# Mutations in a minibinder against NADH-quinone oxidoreductase subunit C

Target, NADH-quinone oxidoreductase subunit C: MEENELLEKILANFTVDARVQRKRRVWLSVDKDNLLGICNFVKQLGFDHLSAISVTDWLNEGKFELTYHVWSYTHKILLTIKTKIPRDTPLIPSVFPIWGESAQIHEREMHEMFGVKFGGNPDLSPLFLEDWEGPPPFRKDFDTRKYVCEKYYREEDERERVYFLSKM

Starting binder: MTFKELFAHYKLAYWYWHGSLNKGTEKSFKKAFKAIKELREAAIEYEAEAKTEKEKMIARFLKSKALALYLDVEDRRNQ

This is the structural model for those sequences.
Amino acid sequence: MEENELLEKILANFTVDARVQRKRRVWLSVDKDNLLGICNFVKQLGFDHLSAISVTDWLNEGKFELTYHVWSYTHKILLTIKTKIPRDTPLIPSVFPIWGESAQIHEREMHEMFGVKFGGNPDLSPLFLEDWEGPPPFRKDFDTRKYVCEKYYREEDERERVYFLSKM
Amino acid sequence: MTFKELFAHYKLAYWYWHGSLNKGTEKSFKKAFKAIKELREAAIEYEAEAKTEKEKMIARFLKSKALALYLDVEDRRNQ
């Protein structure tokens, strides 16, 4: 299956903003209520690999935008699926029923970093920051320097704190 | 390479990635590609020094994440 055929199949079954972005690359934007339907549809078409989930913090819009990077080894097509959710109630259905373990780990990442809640994911425990008690650290309104200095400053962390601040 | 240093690279790559999607300028893409490359290099170094399975998992995950961010910047640049 080529990218134009994938686009035609998607548009025949869903009302979405979708396009062939370039050779072997398809982009679509979907309302969150249609996310699972489209994900299941493309999974049945051979899009078996969820490569990443990313969150864009549109602070001035009050929204998070989730981006799902989905690959087909059979068709050699990268599909990018985008959807927006409210930042103050950041709830979205989990894609764990569709992509299993890879969805699990990517959803844990985004839950930890942004505080997105993935309804139906069986395990959203932290991946990186085991004893973290602060707010989700990748949100645009989070002041990492202030929080680290006030909460977690210790002698063994001083080198790492200085390194971190020097990169900002 | 410590975990907190790696995490700083991860956060910076993510911030510059987001900036490139928002601005869409060649200058913003150059900054994003540079930060993403630095994250990948840091993850490779962290993996080489890894002592536990958790450290290895973190390094491999962030190498894969760097590739995903790179591809997304490349797609935005070609719009």
């Amino acid at each position: 299956m080529e990218e134009n055929e994938l686009l035609e199949k998607i548009l025949a079954n869903f009302t979405v903003d979708a396009r062939v972005q370039r050779k072997r690359r398809v982009w679509l934007s979907v309302d969150k209520d249609n996310l699972l339907g489209i994900c299941n549809f493309v999974k049945q078409l051979g899009f078996d690999h969820l490569s990443a989930i990313s969150v864009t913090d549109w602070l001035n819009e009050g929204k998070f935008e989730l981006t799902y990077h989905v690959w087909s080894y059979t068709h050699k097509i990268l599909l990018t699926i985008k959807t927006k959710i409210p930042r103050d109630t950041p709830l979205i259905p989990s894609v764990f029923p569709i992509w299993g373990e890879s969805a699990q780990i990517h959803e844990r990442e985004m839950h930890e970093m942004f505080g997105v809640k993935f309804g139906g994911n069986p395990d959203l425990s932290p991946l990186f920051l085991e004893d973290w008690e602060g707010p989700p650290p990748f949100r645009k309104d989070f002041d990492t320097r202030k929080y680290v200095c006030e909460k977690y400053y210790r002698e063994e962390d001083e080198r790492e704190r200085v390194y971190f601040l020097s990169k900002m | 390479m410590t975990f907190k240093e790696l995490f700083a690279h991860y956060k910076l790559a993510y911030w510059y990635w987001h900036g490139s999607l928002n601005k869409g300028t060649e200058k913003s893409f150059k900054k994003a590609f540079k930060a993403i490359k630095e994250l990948r290099e840091a993850a490779i170094e962290y993996e080489a020094e890894a002592k536990t399975e958790k450290e290895k998992m973190i390094a491999r995950f962030l190498k894969s994440k760097a590739l995903a961010l790179y591809l997304d910047v490349e797609d935005r640049r070609n719009q």

All structures and binding effects described here are computed, not measured.

## Lys65→Thr

The template, meaning the best design so far, is initially the starting binder. Its Lys65 forms a salt bridge with target Glu109 and hydrogen-bonds to Ser54 and the Ile53 backbone. What does Lys65→Thr do?

Result: The mutation is predicted to be very harmful. Threonine makes only a hydrogen bond to Glu109, suggesting that this site needs lysine's reach and charge.

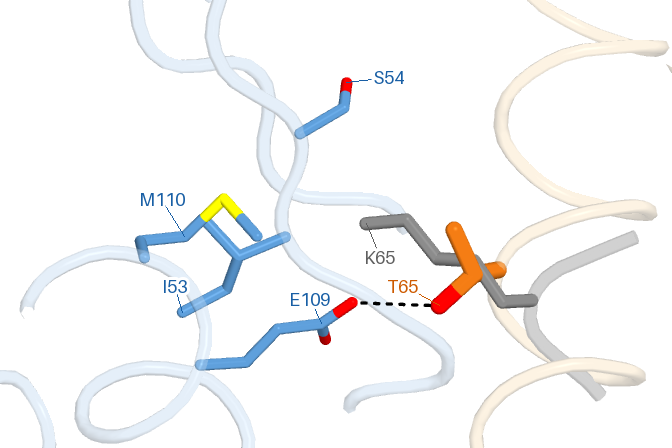
Lys65→Thr, with the old side chain gray, the new one orange, and target Ile53, Ser54 and Glu109 blue. Only one of the repeated predictions is pictured each time, with dashes for its possible hydrogen bonds; only those that persist from model to model count as bonds in the text.

## Leu12→Glu and Leu62→Phe

Binder Leu12 rests against target Lys167 and Met168, and binder Leu62 against target Phe128. How do glutamate and phenylalanine fare in their places?

Result: The pair is predicted to be harmful. Phe62 still meets Phe128, but Glu12 has no stable partner. Lost packing at 12 is a plausible, unisolated cause.

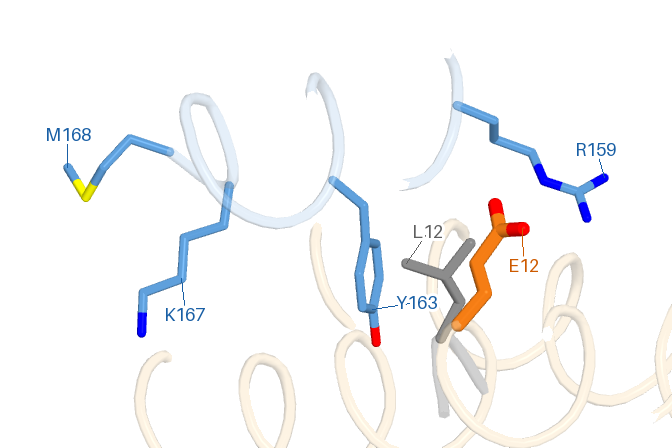
Leu12→Glu, with target Lys167 and Met168.

## Lys65→Tyr and Gln79→Asp

Binder Lys65 links target Ile53, Ser54 and Glu109, while the terminal Gln79 grazes target Arg19 and Gln21. What if they become tyrosine and aspartate?

Result: The predicted effect is very harmful. No reliable bound arrangement emerges, so contacts cannot explain it.

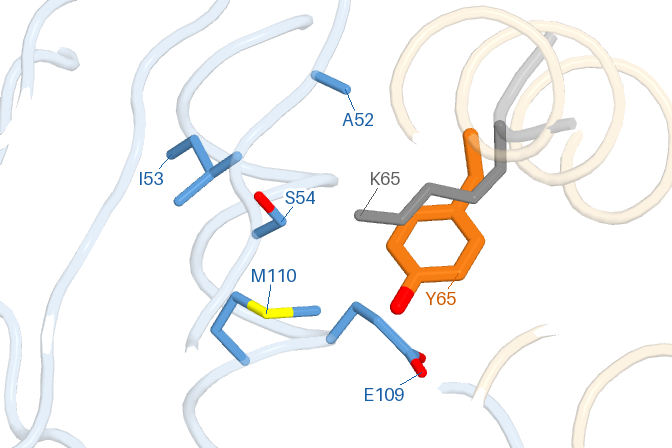
Lys65→Tyr, with target Ile53, Ser54 and Glu109.

## Phe7→Leu and Asn78→His

In binder helix 1, Phe7 nestles against target Met113, Leu129 and Phe138; in helix 3, Asn78 brushes target Arg22. How do leucine and histidine compare?

Result: Together they are predicted to be harmful. His78 remains peripheral, while Leu7 touches only target Phe128, probably filling the hydrophobic patch less fully than a ring.

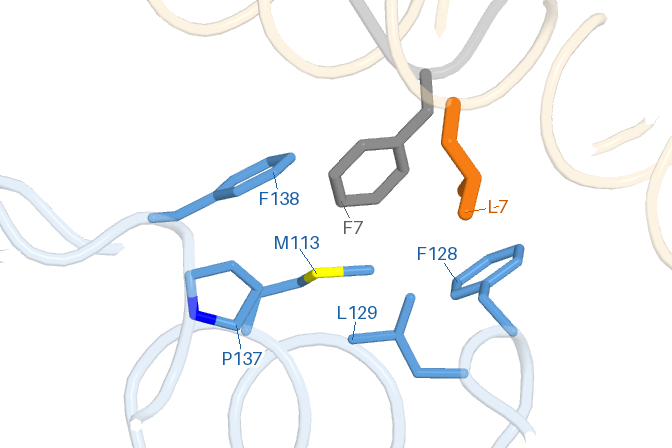
Phe7→Leu, with target Met113, Phe128, Leu129 and Phe138.

## Asp75→Leu

Binder Asp75 pairs with target Arg25, and meets Gln21 through packing and a backbone hydrogen bond. What does leucine do here?

Result: It is predicted to be harmful. Only the Gln21 packing survives, and binder Glu74 loses its salt bridge to target Arg22. A bulky nonpolar group may disturb this polar edge.

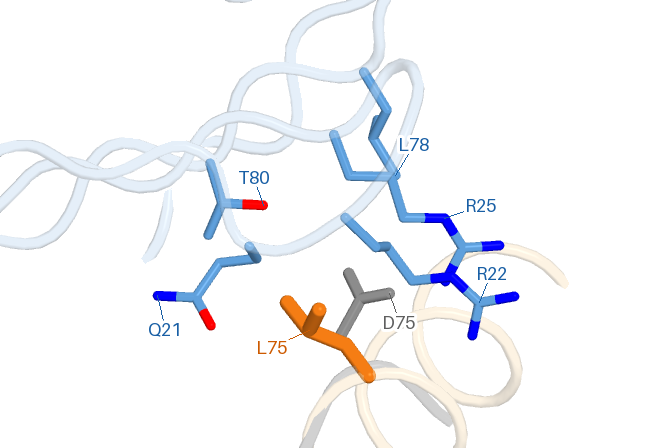
Asp75→Leu, with target Gln21, Arg22 and Arg25.

## Asp72→Ser

Asp72, in binder helix 3, lies against target His69. What follows from a small, neutral serine?

Result: The mutation is predicted to be harmless, though no improvement, so the template stays. Ser72 makes no lasting contact, suggesting that aspartate contributes little overall.

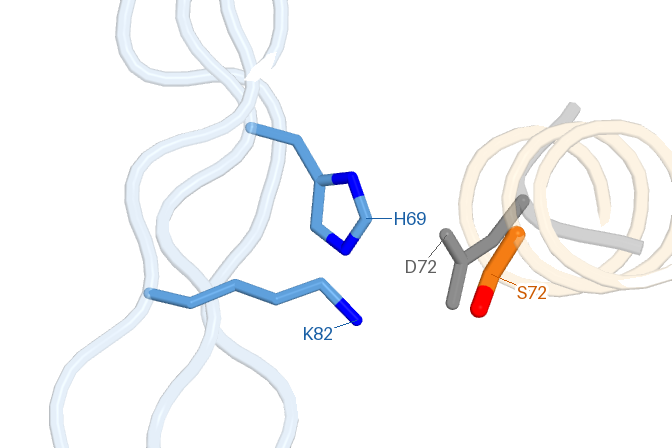
Asp72→Ser, with target His69 and Lys82.

## Phe61→Trp

Binder Phe61 sits among target Ile105, His106, Glu109 and Phe128. How does the larger tryptophan fare?

Result: It is predicted to be harmful. Trp61 adds a hydrogen bond to Glu109 but leaves Phe128, and binder Tyr10 and Lys65 also lose contacts. The wider ring may crowd its neighbours.

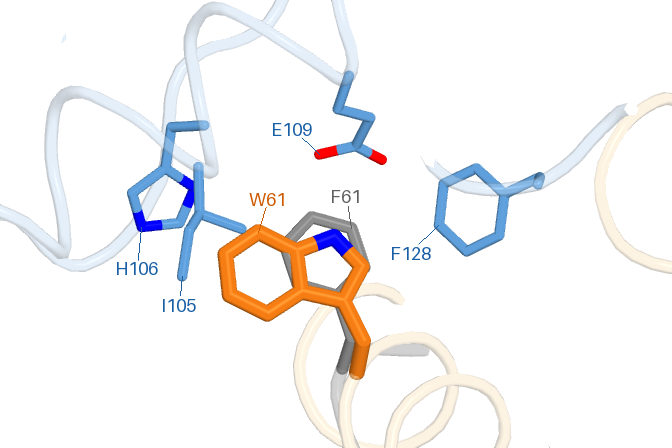
Phe61→Trp, with target Ile105, His106, Glu109 and Phe128.

## Phe7→Ala and Ala68→Arg

Binder Phe7 covers target Met113, Leu129 and Phe138, whereas binder Ala68 hardly reaches target Ala52 and His69. What happens when the first shrinks and the second grows?

Result: The combination is predicted to be very harmful, with no dependable placement on the target. A cavity at 7 or crowding at 68 could be responsible.

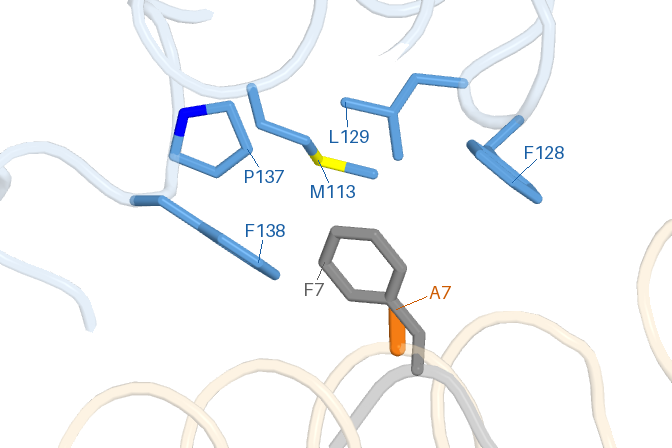
Phe7→Ala, with target Met113, Leu129 and Phe138.

## Tyr10→Arg and Ile58→Arg

Binder Tyr10 hydrogen-bonds to target Glu109 and contacts Met113, Phe128 and Phe138. Binder Ile58 also touches Phe128. What does arginine at both positions do?

Result: These mutations are predicted to be very harmful. Arg10 gains a salt bridge to Glu109 but loses Met113 and Phe128; Arg58 hydrogen-bonds to the target's Leu127 backbone. The new bonds probably cannot repay the cost of putting charges on a largely hydrophobic surface.

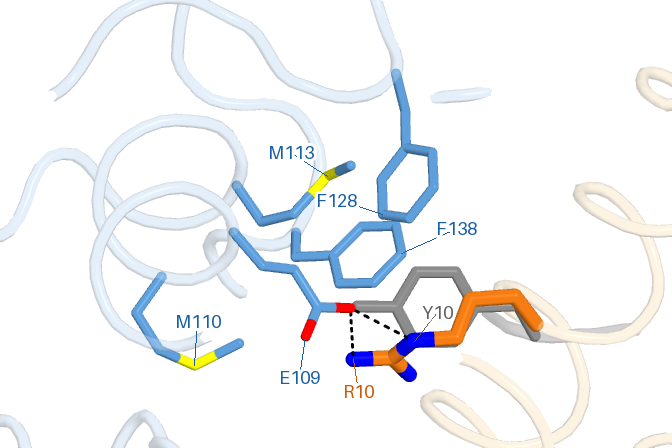
Tyr10→Arg, with target Glu109, Met113, Phe128 and Phe138.

## Asp75→Ala

Binder Asp75 engages target Gln21 and Arg25. What if it is trimmed to alanine?

Result: The change is predicted to be harmless, and the template is kept. Ala75 only skims those partners, while binder Ala68 and Leu71 pick up target His69 and Leu78, respectively. The salt bridge appears dispensable, perhaps offset by this packing.

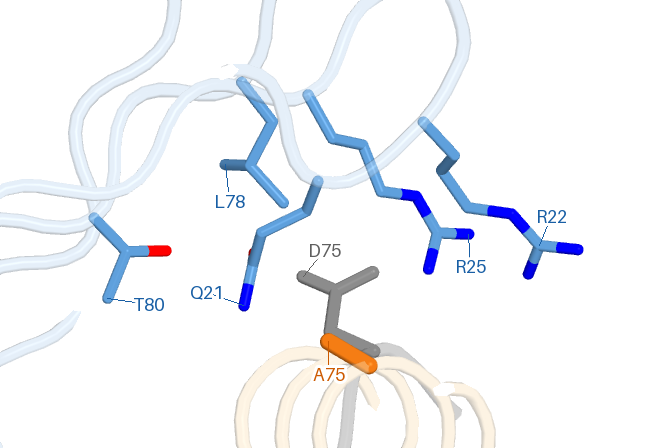
Asp75→Ala, with target Gln21, Arg25 and Leu78.

## Glu5→Gly and Asp75→Gln

Binder Glu5 leans on target Tyr163, and binder Asp75 contacts target Gln21 and Arg25. How does a candidate with glycine and glutamine compare?

Result: The predicted effect is harmful. Gly5 loses Tyr163, and Gln75 retains only Gln21 packing. Glycine may destabilize helix 1, or glutamine may be too bulky.

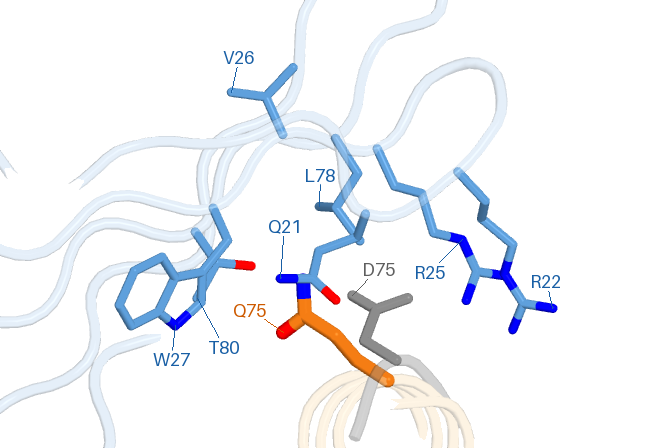
Asp75→Gln, with target Gln21, Arg22 and Arg25.

## Lys54→Val and Asp75→Gln

Binder Lys54 and Asp75 form salt bridges with target Glu130 and Arg25, respectively. What comes of making both neutral?

Result: Doing so is predicted to be very harmful. Both bridges vanish, and binder Leu62 slips off target Phe128. The Glu130 pairing may matter, although no candidate tests it alone.

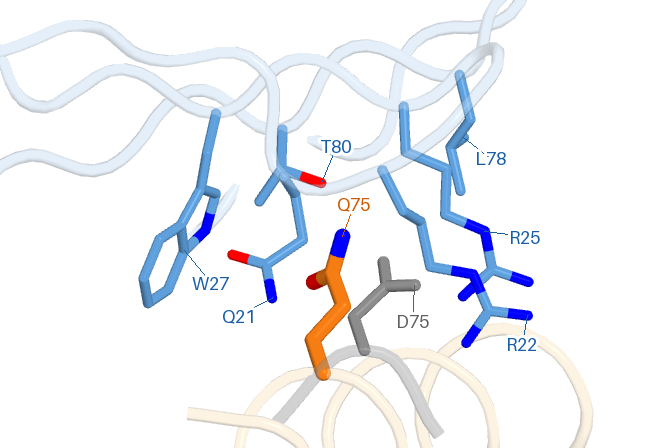
Asp75→Gln, with target Gln21, Arg25 and Trp27.

## Tyr10→Phe

Binder Tyr10 hydrogen-bonds to target Glu109 amid Met113, Phe128 and Phe138. What does removing its hydroxyl do?

Result: Removal is predicted to be harmful. Phe10 keeps most of the packing but loses Met113 and the hydrogen bond, implying that the hydroxyl matters alongside the ring.

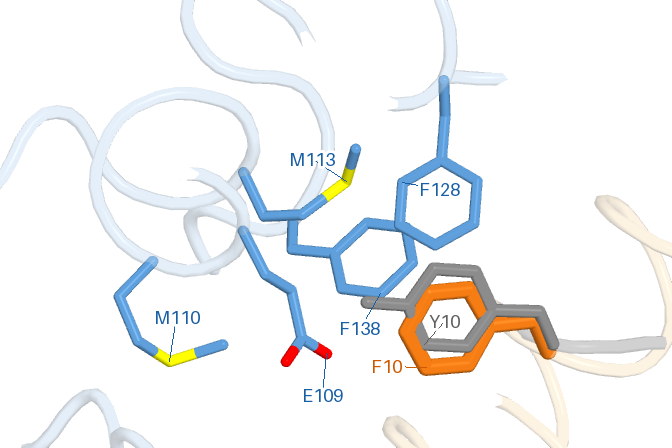
Tyr10→Phe, with target Glu109 and Met113.

## Lys4→Glu and Met57→Asp

Binder Lys4 forms salt bridges with target Asp157 and Glu160; binder Met57 lightly touches target Ile105 and Leu127. How do two acidic replacements fare?

Result: They are predicted to be very harmful. Neither holds a stable contact. Repulsion between Glu4 and the target's acids is a likely contributor, though Asp57 may share the blame.

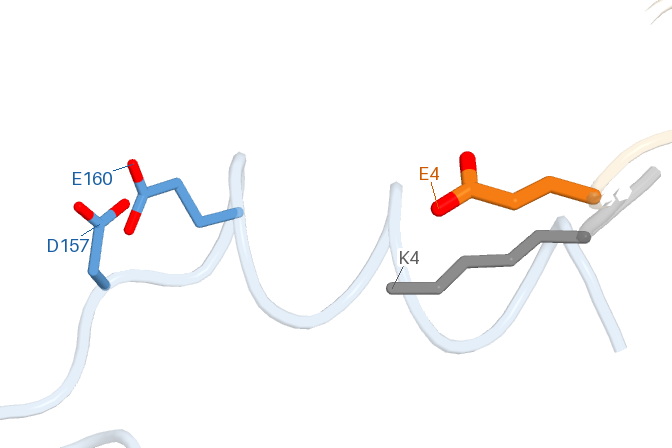
Lys4→Glu, with target Asp157 and Glu160.

## Phe7→Leu and Ser64→His

Binder Phe7 lies on target Met113, Leu129 and Phe138, and binder Ser64 just reaches target Ser51. What do leucine and histidine bring?

Result: This pair is predicted to be very harmful. Leu7 again meets only target Phe128, and His64 finds no steady partner. The setback exceeds that of the earlier Leu7 candidate, hinting that histidine suits position 64 poorly.

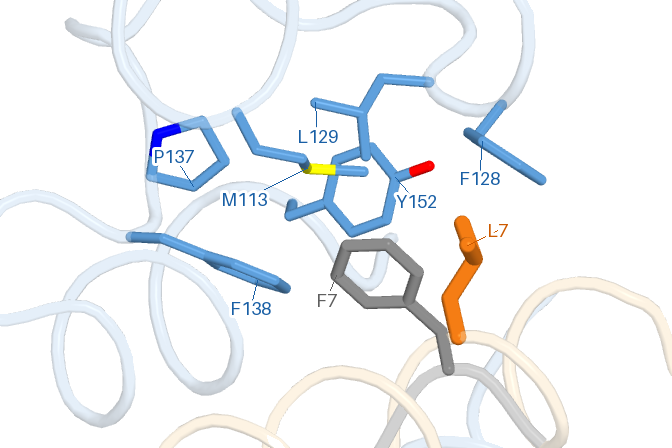
Phe7→Leu, with target Met113, Phe128 and Phe138.

## Trp17→Phe

Trp17, in binder helix 1, lies across target strand residues Ser54, Val55 and Thr56. What does a smaller ring do?

Result: The mutation is predicted to be helpful, and this candidate becomes the template. Phe17 only grazes Val55 and Thr56, but binder Leu21 now meets Thr56, and binder Asn22 and Ser64 hydrogen-bond to target Lys140 and the Ser51 backbone, respectively. Less bulk may let the helices settle differently, although binder Tyr10 loses some packing.

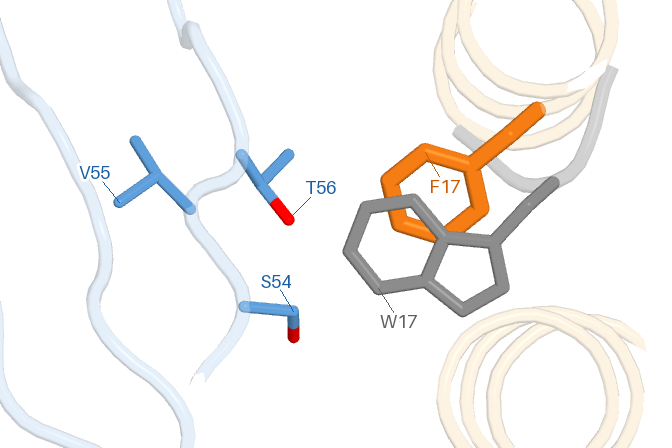
Trp17→Phe, with target Ser54, Val55 and Thr56.

## Glu5→Arg and Lys11→Ala

In this template, Glu5 has no stable partner, while Lys11 touches target Phe138 and hydrogen-bonds to the Pro137 backbone. How do arginine and alanine compare?

Result: The pair is predicted to be helpful, and both enter the template. Arg5 rests on target Tyr163, despite the target's like-charged Arg159 nearby, and Ala11 keeps Phe138. Binder Tyr10 regains target Met113 and Phe128, and binder Trp15 reaches target Thr144. Closer packing may explain the gain, but neither mutation can be credited alone.

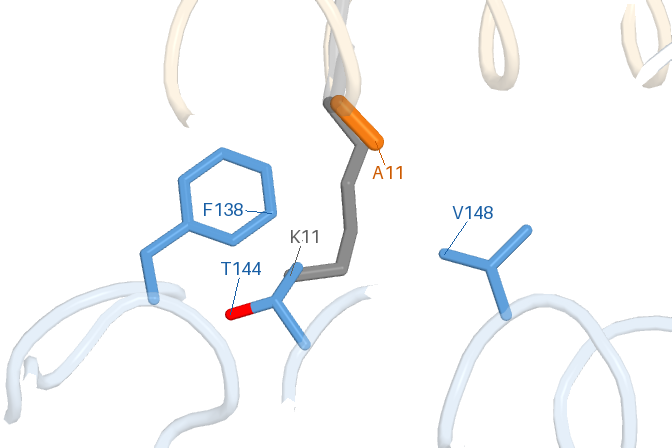
Lys11→Ala, with the old binder laid onto the new pose beside target Phe138, Thr144 and Val148.

## Asp72→Ile

Binder Asp72 now hydrogen-bonds to target Ser54 and His69 and forms a salt bridge with Lys82. What does nonpolar isoleucine do?

Result: It is predicted to be helpful and joins the template. Ile72 presses against target Thr67 and His69, while binder Ser64 and Lys65 regain hydrogen bonds to the target's Ser51 backbone and Ser54. This strand surface may favor a group that sheds water more cheaply than aspartate.

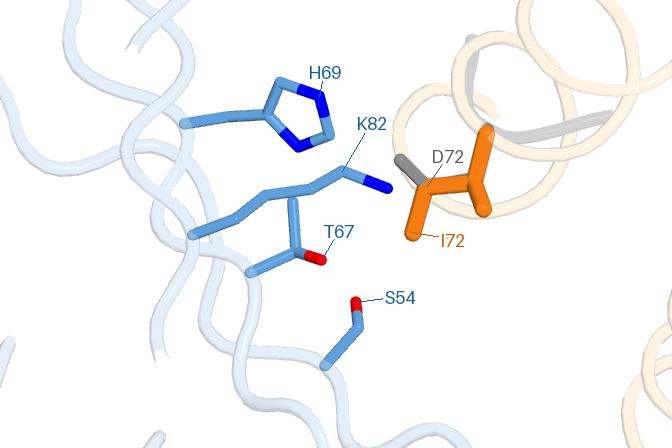
Asp72→Ile, with target Ser54, Thr67, His69 and Lys82.

## The final design and the target's preferences

The best design carries Glu5→Arg, Lys11→Ala, Trp17→Phe and Asp72→Ile, together predicted to be very helpful relative to the start.

Final binder: MTFKRLFAHYALAYWYFHGSLNKGTEKSFKKAFKAIKELREAAIEYEAEAKTEKEKMIARFLKSKALALYLIVEDRRNQ

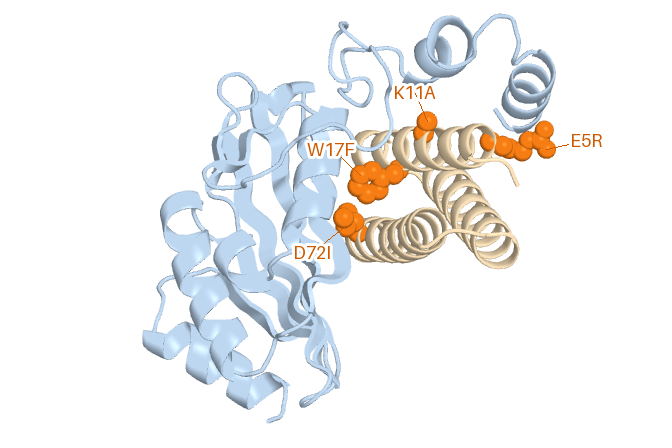
The final complex, target pale blue and binder pale orange, with side chains that differ from the start as orange spheres.

The predictions favor an aromatic centre of binder Phe7, Tyr10 and Phe61 over the target's hydrophobic patch around Met113, Phe128 and Phe138, with the binder's Tyr10 hydroxyl and Lys65 charge engaging target Glu109. Paired mutations suggest, less firmly, keeping binder Leu12 nonpolar, Lys4 and Lys54 opposite target acids, and Arg5 together with Ala11.

Against the target's strands, the predictions favor phenylalanine over tryptophan at binder position 17, isoleucine at 72, and aspartate or alanine at 75. They disfavor shortening Lys65, enlarging Phe61, adding bulk at 75, and placing charges on the hydrophobic patch, even when new polar bonds form.